Mutating a minibinder against a nematode SUI1 domain-containing protein

Target, a SUI1 domain-containing protein from Nematoda: MSITNLNKPKDAFEQLEDEEGTKQGFCHIRIQQRTGRKTITTVQGIAPEYDLKKICRYLKKEYNCNGTIVEHPEYGEVLQLTGDQRQQVKDFLCKVGIVKEENCKIHGF

Starting binder: DPLAEQYMILLIVFKPDGYERERRALIEAVRRVEEAAGQMSEEERRRRLRRVMRRYIRIAKEVLMPQ

Folding the sequences together gives this model.
């Protein structure tokens, strides 16, 4: 579908962006404490057009952590990373434009 | 500095083999703005850098898609 931006106001263009590329895909970044001081960062809600395996690979390499993708019955694919990577993940996703900062929530303990 | 952080993250996305052309083009675009920075206000410099980043954000998002 092409973007049409001729004589009409921004509504058509904004609707197109909201429909596919900018539609709310609210991303939740959470922390879970395992045994002792070990923590797991989980990331849910990344828009399905992105390759979560590629994202996981980039994050593992750049932040020196391990990661896996798990399937959740309600949330779909969820990215799990070892350690507390909440801020690094938010920075990556927002700076590369996968998620708008206003649509990305860090939850904490 | 948010622009510097965004620049670094974009370089990370273009780090794997097969994206050297994109990585080099991004570096060159930023260098051109910085080479001219002495002849413009800081506001103008940052405006031009934002434009470069916007272009390469679009490319980086495609890199992170399956196809």
């Amino acid at each position: 579908m092409s973007i049409t931006n001729l004589n009409k106001p921004k509504d058509a263009f904004e609707q197109l962006e909201d429909e596919e590329g900018t539609k709310q895909g609210f991303c939740h970044i959470r922390i879970q404490q395992r045994t002792g001081r070990k923590t797991i960062t989980t990331v849910q809600g990344i828009a399905p057009e992105y390759d979560l395996k590629k994202i996981c690979r980039y994050l593992k390499k750049e932040y020196n952590c391990n990661g896996t993708i798990v399937e959740h019955p309600e949330y779909g694919e969820v990215l799990q990373l070892t350690g507390d990577q909440r801020q690094q993940v938010k920075d990556f996703l927002c700076k590369v434009g996968i998620v708008k900062e206003e649509n990305c929530k860090i939850h904490g303990f | 500095d948010p622009l510097a952080e965004q620049y670094m993250i974009l370089l990370i996305v273009f780090k794997p083999d097969g994206y050297e052309r994109e990585r080099r083009a991004l570096i060159e675009a930023v260098r051109r703005v910085e080479e001219a920075a002495g002849q413009m206000s800081e506001e103008e410099r940052r405006r031009r850098l934002r434009r470069v980043m916007r272009r390469y954000i679009r490319i980086a998002k495609e890199v992170l898609m399956p196809q």

All structures below were predicted, and every binding outcome was computed from them rather than measured.

1. V63Y+L64Y changed the end of binder helix 3, where V63 made a backbone hydrogen bond to target K54 and L64 lay against target Y58, F92, V96 and I98. The pair yielded a looser predicted binder than the start, which remained the working design. No reliable pose emerged. Two tyrosines may have been too bulky, though neither was tested alone.

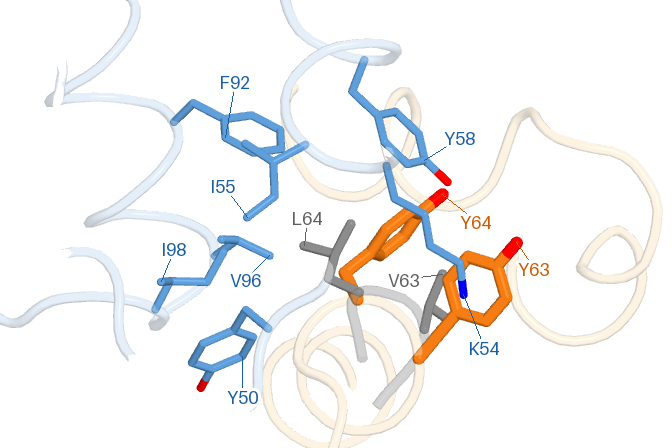
V63Y+L64Y overlaid on the earlier pose near target K54, Y58 and F92, with old side chains gray, new ones orange and target residues blue. Dashes in these pictures mark polar contacts in a single prediction; some don't hold up in repeat predictions, and the text doesn't count them.

2. I9E+I57L altered I9 in helix 1, which rested on target D91, F92 and K95, and I57 in helix 3, which grazed target K95, V96 and G97. Predicted binding dropped, and the binder's placement was uncertain. A carboxylate beside target D91 and F92 was a plausible cause.

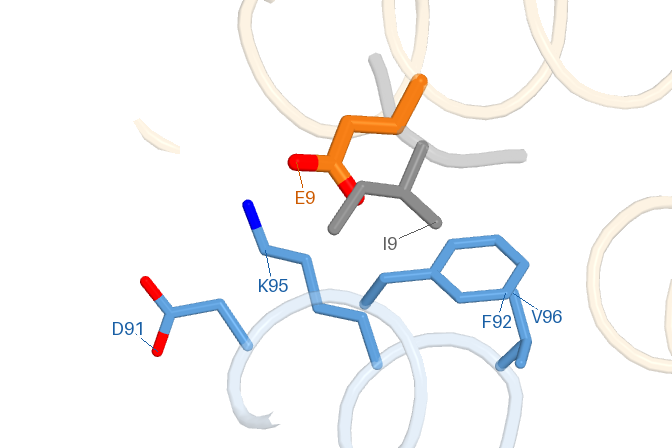
I9E beside target D91, F92 and K95.

3. Q6I replaced a helix 1 glutamine that touched target K95 and hydrogen-bonded to its backbone. The mutation weakened modelled binding and left no dependable structure. This site may suit a flexible, polar-tipped side chain better than a branched hydrocarbon.

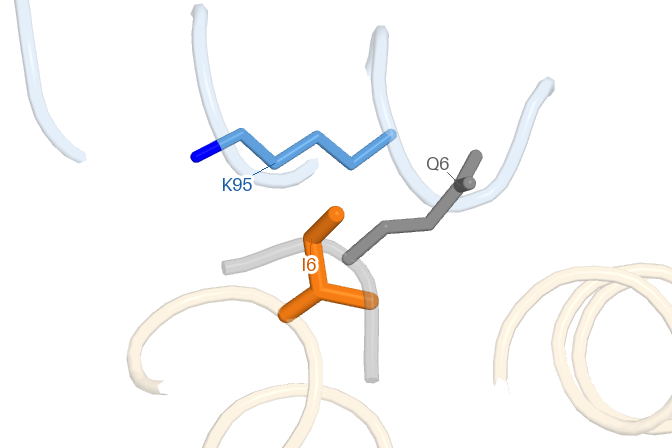
Q6I beside target K95.

4. A60V+K61R enlarged two helix 3 residues: A60, which brushed target V96, and K61, which lay against target Y50 and G97. The variant was predicted to bind more loosely than the working design. Its pose was unresolved, but valine may have crowded the helix's approach to the target.

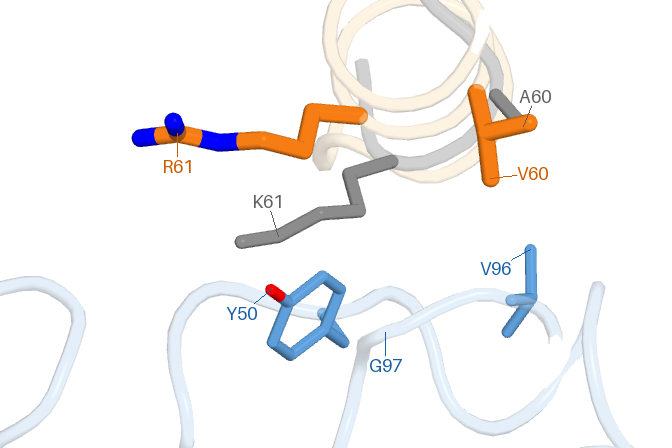
A60V+K61R overlaid on the earlier pose near target Y50, V96 and G97.

5. L64K put a charge where leucine had nestled among target Y58, F92, V96 and I98. The computed consequence for complex formation was a loss. No trustworthy pose resulted, and the cost of burying lysine among hydrophobic groups was the likely reason.

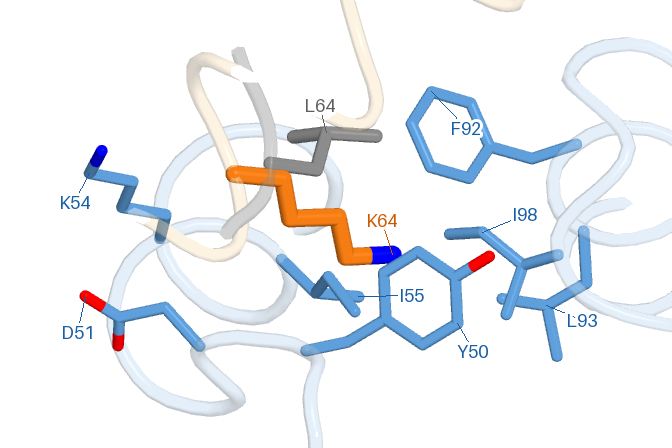
L64K overlaid on the earlier pose near target K54, F92 and I98.

6. I57L+V63T changed the light contact with target K95, V96 and G97, along with the valine whose backbone bonded to target K54. Together they gave a looser predicted binder with no well-defined placement, so contacts could not explain the result or divide the blame.

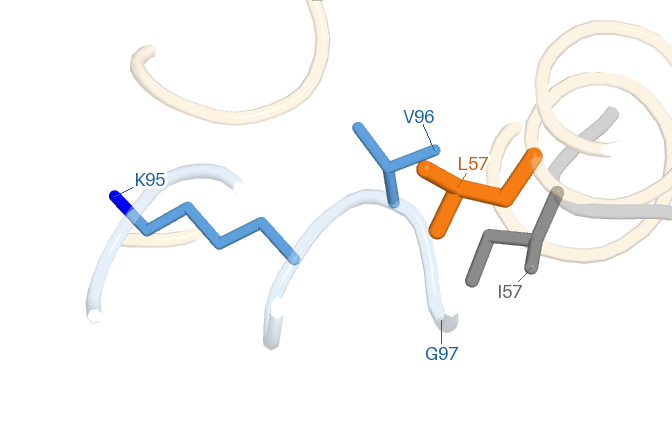
I57L beside target K95, V96 and G97.

7. I12K+P16D added charges to helix 1, where I12 had touched target E62 and P16 target Y58. Predicted binding rose sharply, and this became the working design. Binder K12 lay against target Y58 and E62, while D16 formed salt bridges with target R57 and K61, although binder L64 lost contact with target Y58 and F92. Better charge matching probably helped, but the credit belonged to the pair.

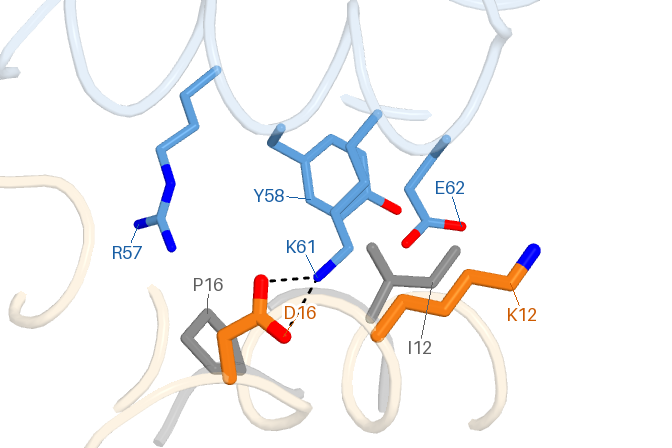
I12K+P16D beside target R57, Y58, K61 and E62.

8. K12E+K15H removed two helix 1 lysines, the first resting on target Y58 and E62, the second salt-bridged to that same glutamate. The pair greatly weakened modelled binding. No reliable complex was obtained, but repulsion between binder E12 and target E62 was a reasonable suspect.

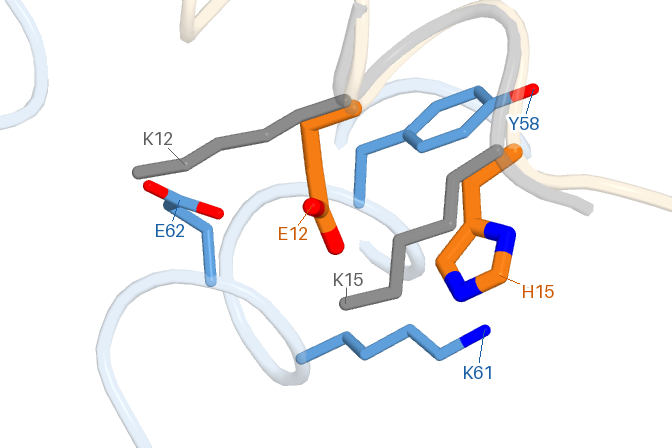
K12E+K15H beside target Y58, K61 and E62.

9. I57A trimmed the helix 3 residue that skimmed target K95, V96 and G97. The variant was predicted to bind far more tightly and became the working design. Alanine itself only brushed target K95 and V96, but binder K61 now reached target V96 and binder L64 regained target F92. The smaller side chain apparently let the helix settle so that its neighbors fitted better.

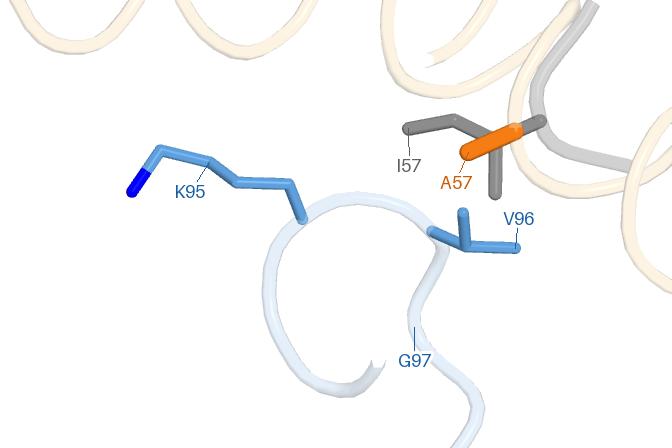
I57A beside target K95, V96 and G97.

10. A57D replaced that alanine, lightly touching target K95 and V96, with an acid. The computed effect on complex formation was a large loss, with no credible pose. Despite the nearby target lysine, there was probably too little room for a carboxylate and its surrounding water.

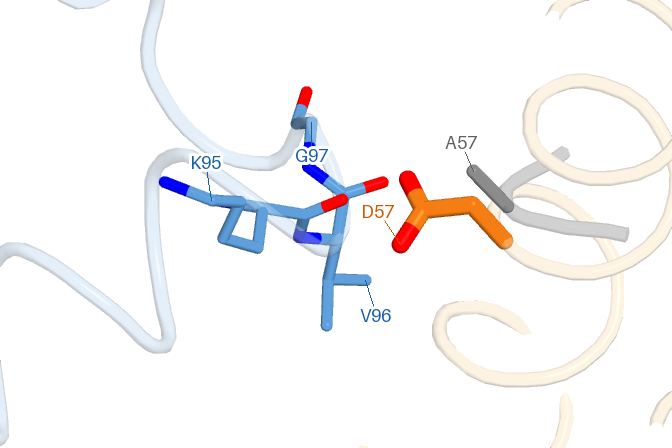
A57D overlaid on the earlier pose near target K95, V96 and G97.

11. K12Y exchanged the lysine lying on target Y58 and E62 for an aromatic residue. It yielded a much looser predicted binder. Tyrosine kept both contacts and added target K61, but the salt bridges from binder K15 to target E62 and binder D16 to target K61 disappeared. The ring may have disturbed this charged patch, showing that added contact need not mean a better fit.

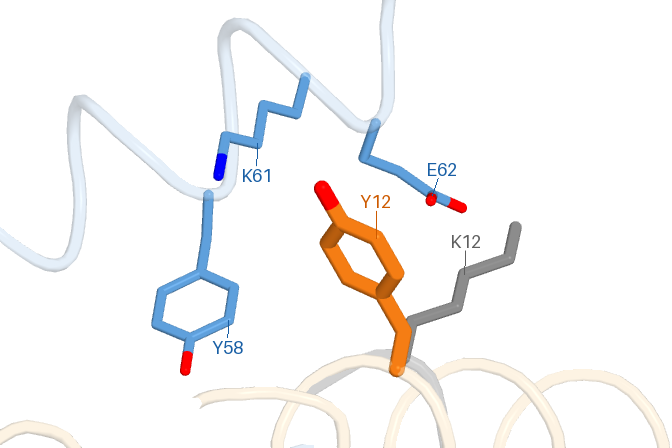
K12Y beside target Y58, K61 and E62.

12. D17F changed a helix 1 aspartate that had no consistent target contact. Predicted binding rose, and the mutation joined the working design. Phenylalanine lay against target K54, R57 and Y58. Binder D16 gained a backbone hydrogen bond to target R57, while binder K15 lost its salt bridge. The ring probably helped by covering the target tyrosine and the hydrocarbon stems of the two basic residues.

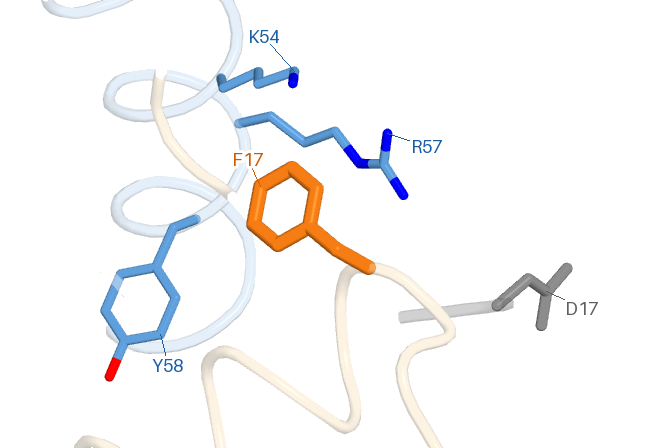
D17F near target K54, R57 and Y58, with the old binder overlaid on the new pose.

13. K61W replaced the binder lysine that stretched across target Y50, V96, G97 and I98. The mutation severely weakened modelled binding, and the binder could not be placed with confidence. A broad, rigid indole presumably could not follow the path of a slender chain.

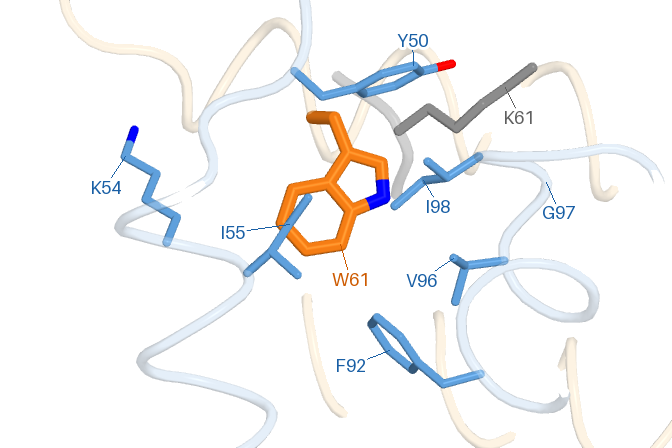
Binder K61W beside target Y50, V96, G97 and I98.

14. K12S shortened the residue resting on target Y58 and E62. The variant was predicted to be on par with the working design and was not kept. Serine touched and hydrogen-bonded to target Y58 but no longer reached E62. One interaction may have offset the other, so a positive charge here seemed optional.

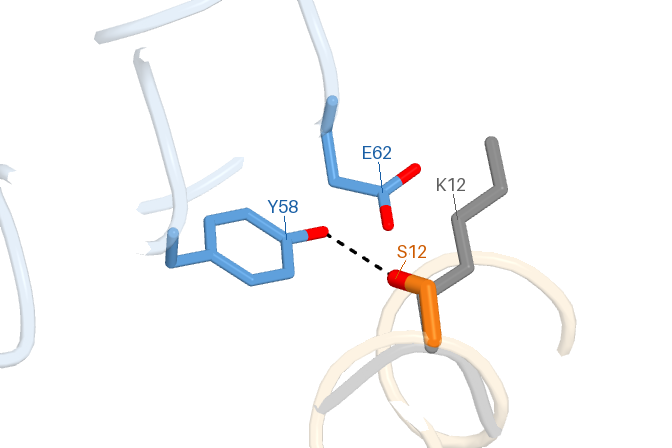
K12S beside target Y58 and E62.

15. D16L+K61R changed binder D16, which bonded to target R57 and K61 but sat near the like charge of E62, and binder K61, which spanned target Y50 and V96 through I98. They made essentially no difference to computed complex formation, and the working design stood. Leucine lay against target R57, Y58 and K61, perhaps trading a salt bridge for nonpolar contact. Arginine kept lysine's partners and hydrogen-bonded to the backbone of target V96, while some packing was lost elsewhere.

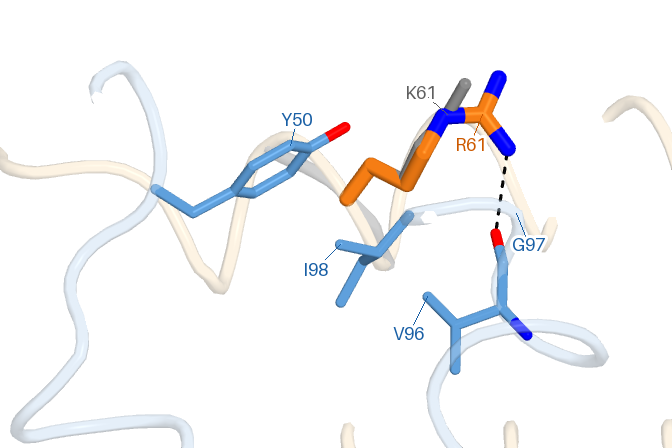
Binder K61R beside target Y50, V96, G97 and I98.

16. Q6K replaced the glutamine that touched target K95 and bonded to its backbone. It yielded a predicted binder about equivalent to the working design and was not carried forward. Lysine kept the contact without the hydrogen bond, suggesting that loss of this bond alone did not explain round 3.

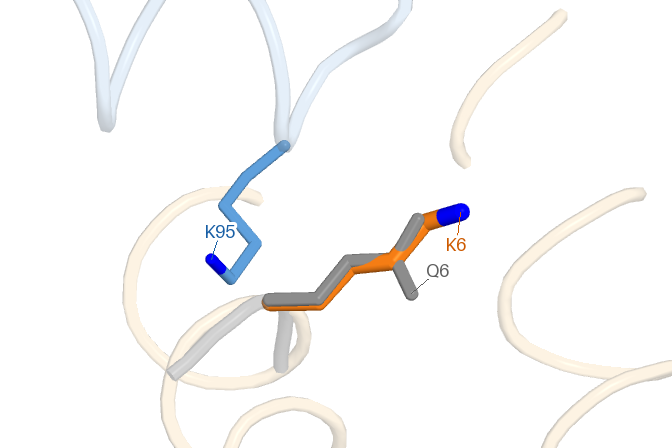
Q6K beside target K95.

17. A60W put the largest side chain where alanine had just reached target V96. Predicted binding fell steeply, leaving no dependable pose. As suspected in round 4, bulk here probably held helix 3 away from the target.

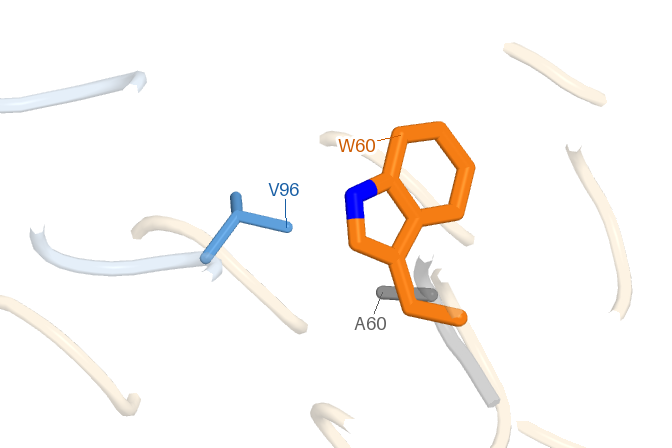
A60W overlaid on the earlier pose near target V96.

18. I9W+P66H changed I9, seated on target F92 and K95, and the binder's tail residue P66, next to target D51. The pair strongly weakened modelled binding. Yet tryptophan added target D91, and histidine hydrogen-bonded to the backbone of target P48, E49 and Y50. Binder Q6 and L10 lost packing against target K95 and V96, respectively, hinting that helix 1 was displaced, but the contacts did not account well for so large a loss.

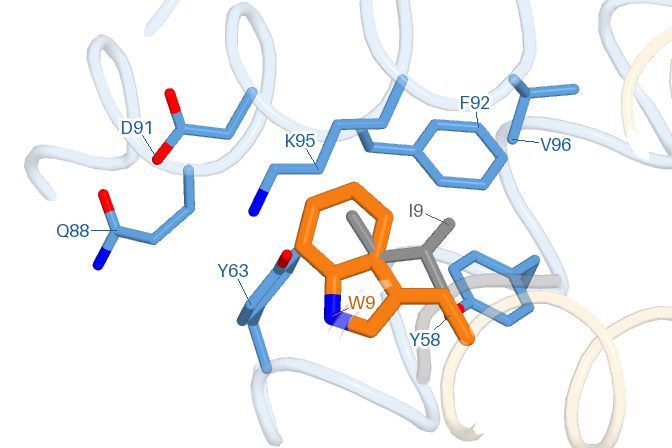
I9W beside target D91, F92 and K95.

19. M65R altered a tail methionine that touched target E49 and Y50 and made a backbone hydrogen bond to target K54. The variant was predicted to roughly match the working design, which was retained. Arginine kept the backbone bond and the contact with target E49 but formed no salt bridge, so side-chain identity seemed to matter little in this swap.

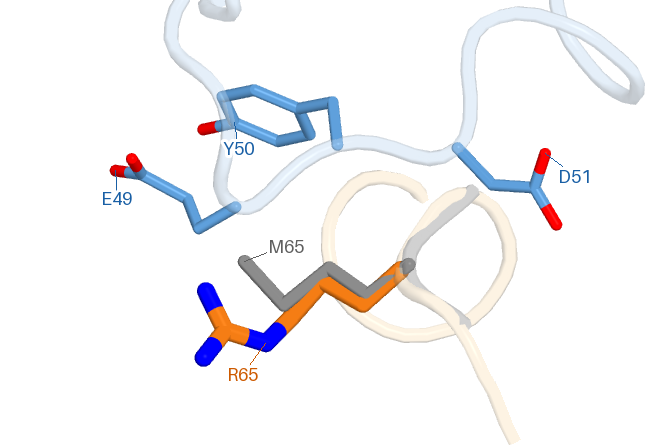
M65R beside target E49, Y50 and D51.

The best design overall came from round 12. It carried I12K+P16D+D17F+I57A, had a confidently modelled interface and was predicted to bind far better than the start.

Final binder: DPLAEQYMILLKVFKDFGYERERRALIEAVRRVEEAAGQMSEEERRRRLRRVMRRYARIAKEVLMPQ

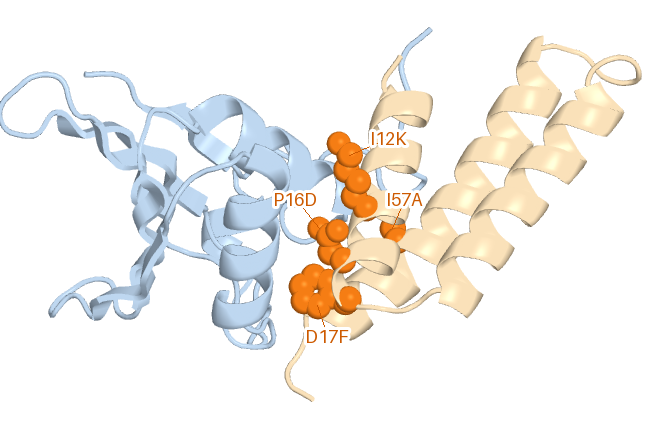
The final complex, with the target pale blue, the binder pale orange and the side chains of I12K+P16D+D17F+I57A as orange spheres.

The predictions favored a binder that engaged this target with helices 1 and 3. On helix 1, nonpolar I9, L10 and V13 covered target F92, V96 and Y58, and an aromatic ring at binder position 17 extended that cover to target K54 and R57. Near target K95, binder E5 supplied a salt bridge, and position 6 suited a long polar side chain. The target's charged patch at R57, K61 and E62 favored binder K12 with D16, though serine at 12 was tolerated, as was leucine at 16 alongside K61R.

On helix 3, the predictions favored alanine at 57 and 60, a long flexible basic residue at 61 and leucine at 64, with backbone bonds from binder positions 63 to 65 holding target D51 and K54. They argued against aspartate at binder position 57, lysine at 64, isoleucine at 6 and large rings at 12, 60 or 61. Acids at 9 or 12 and rings at 9, 63 or 64 also fared poorly, although only in paired mutations.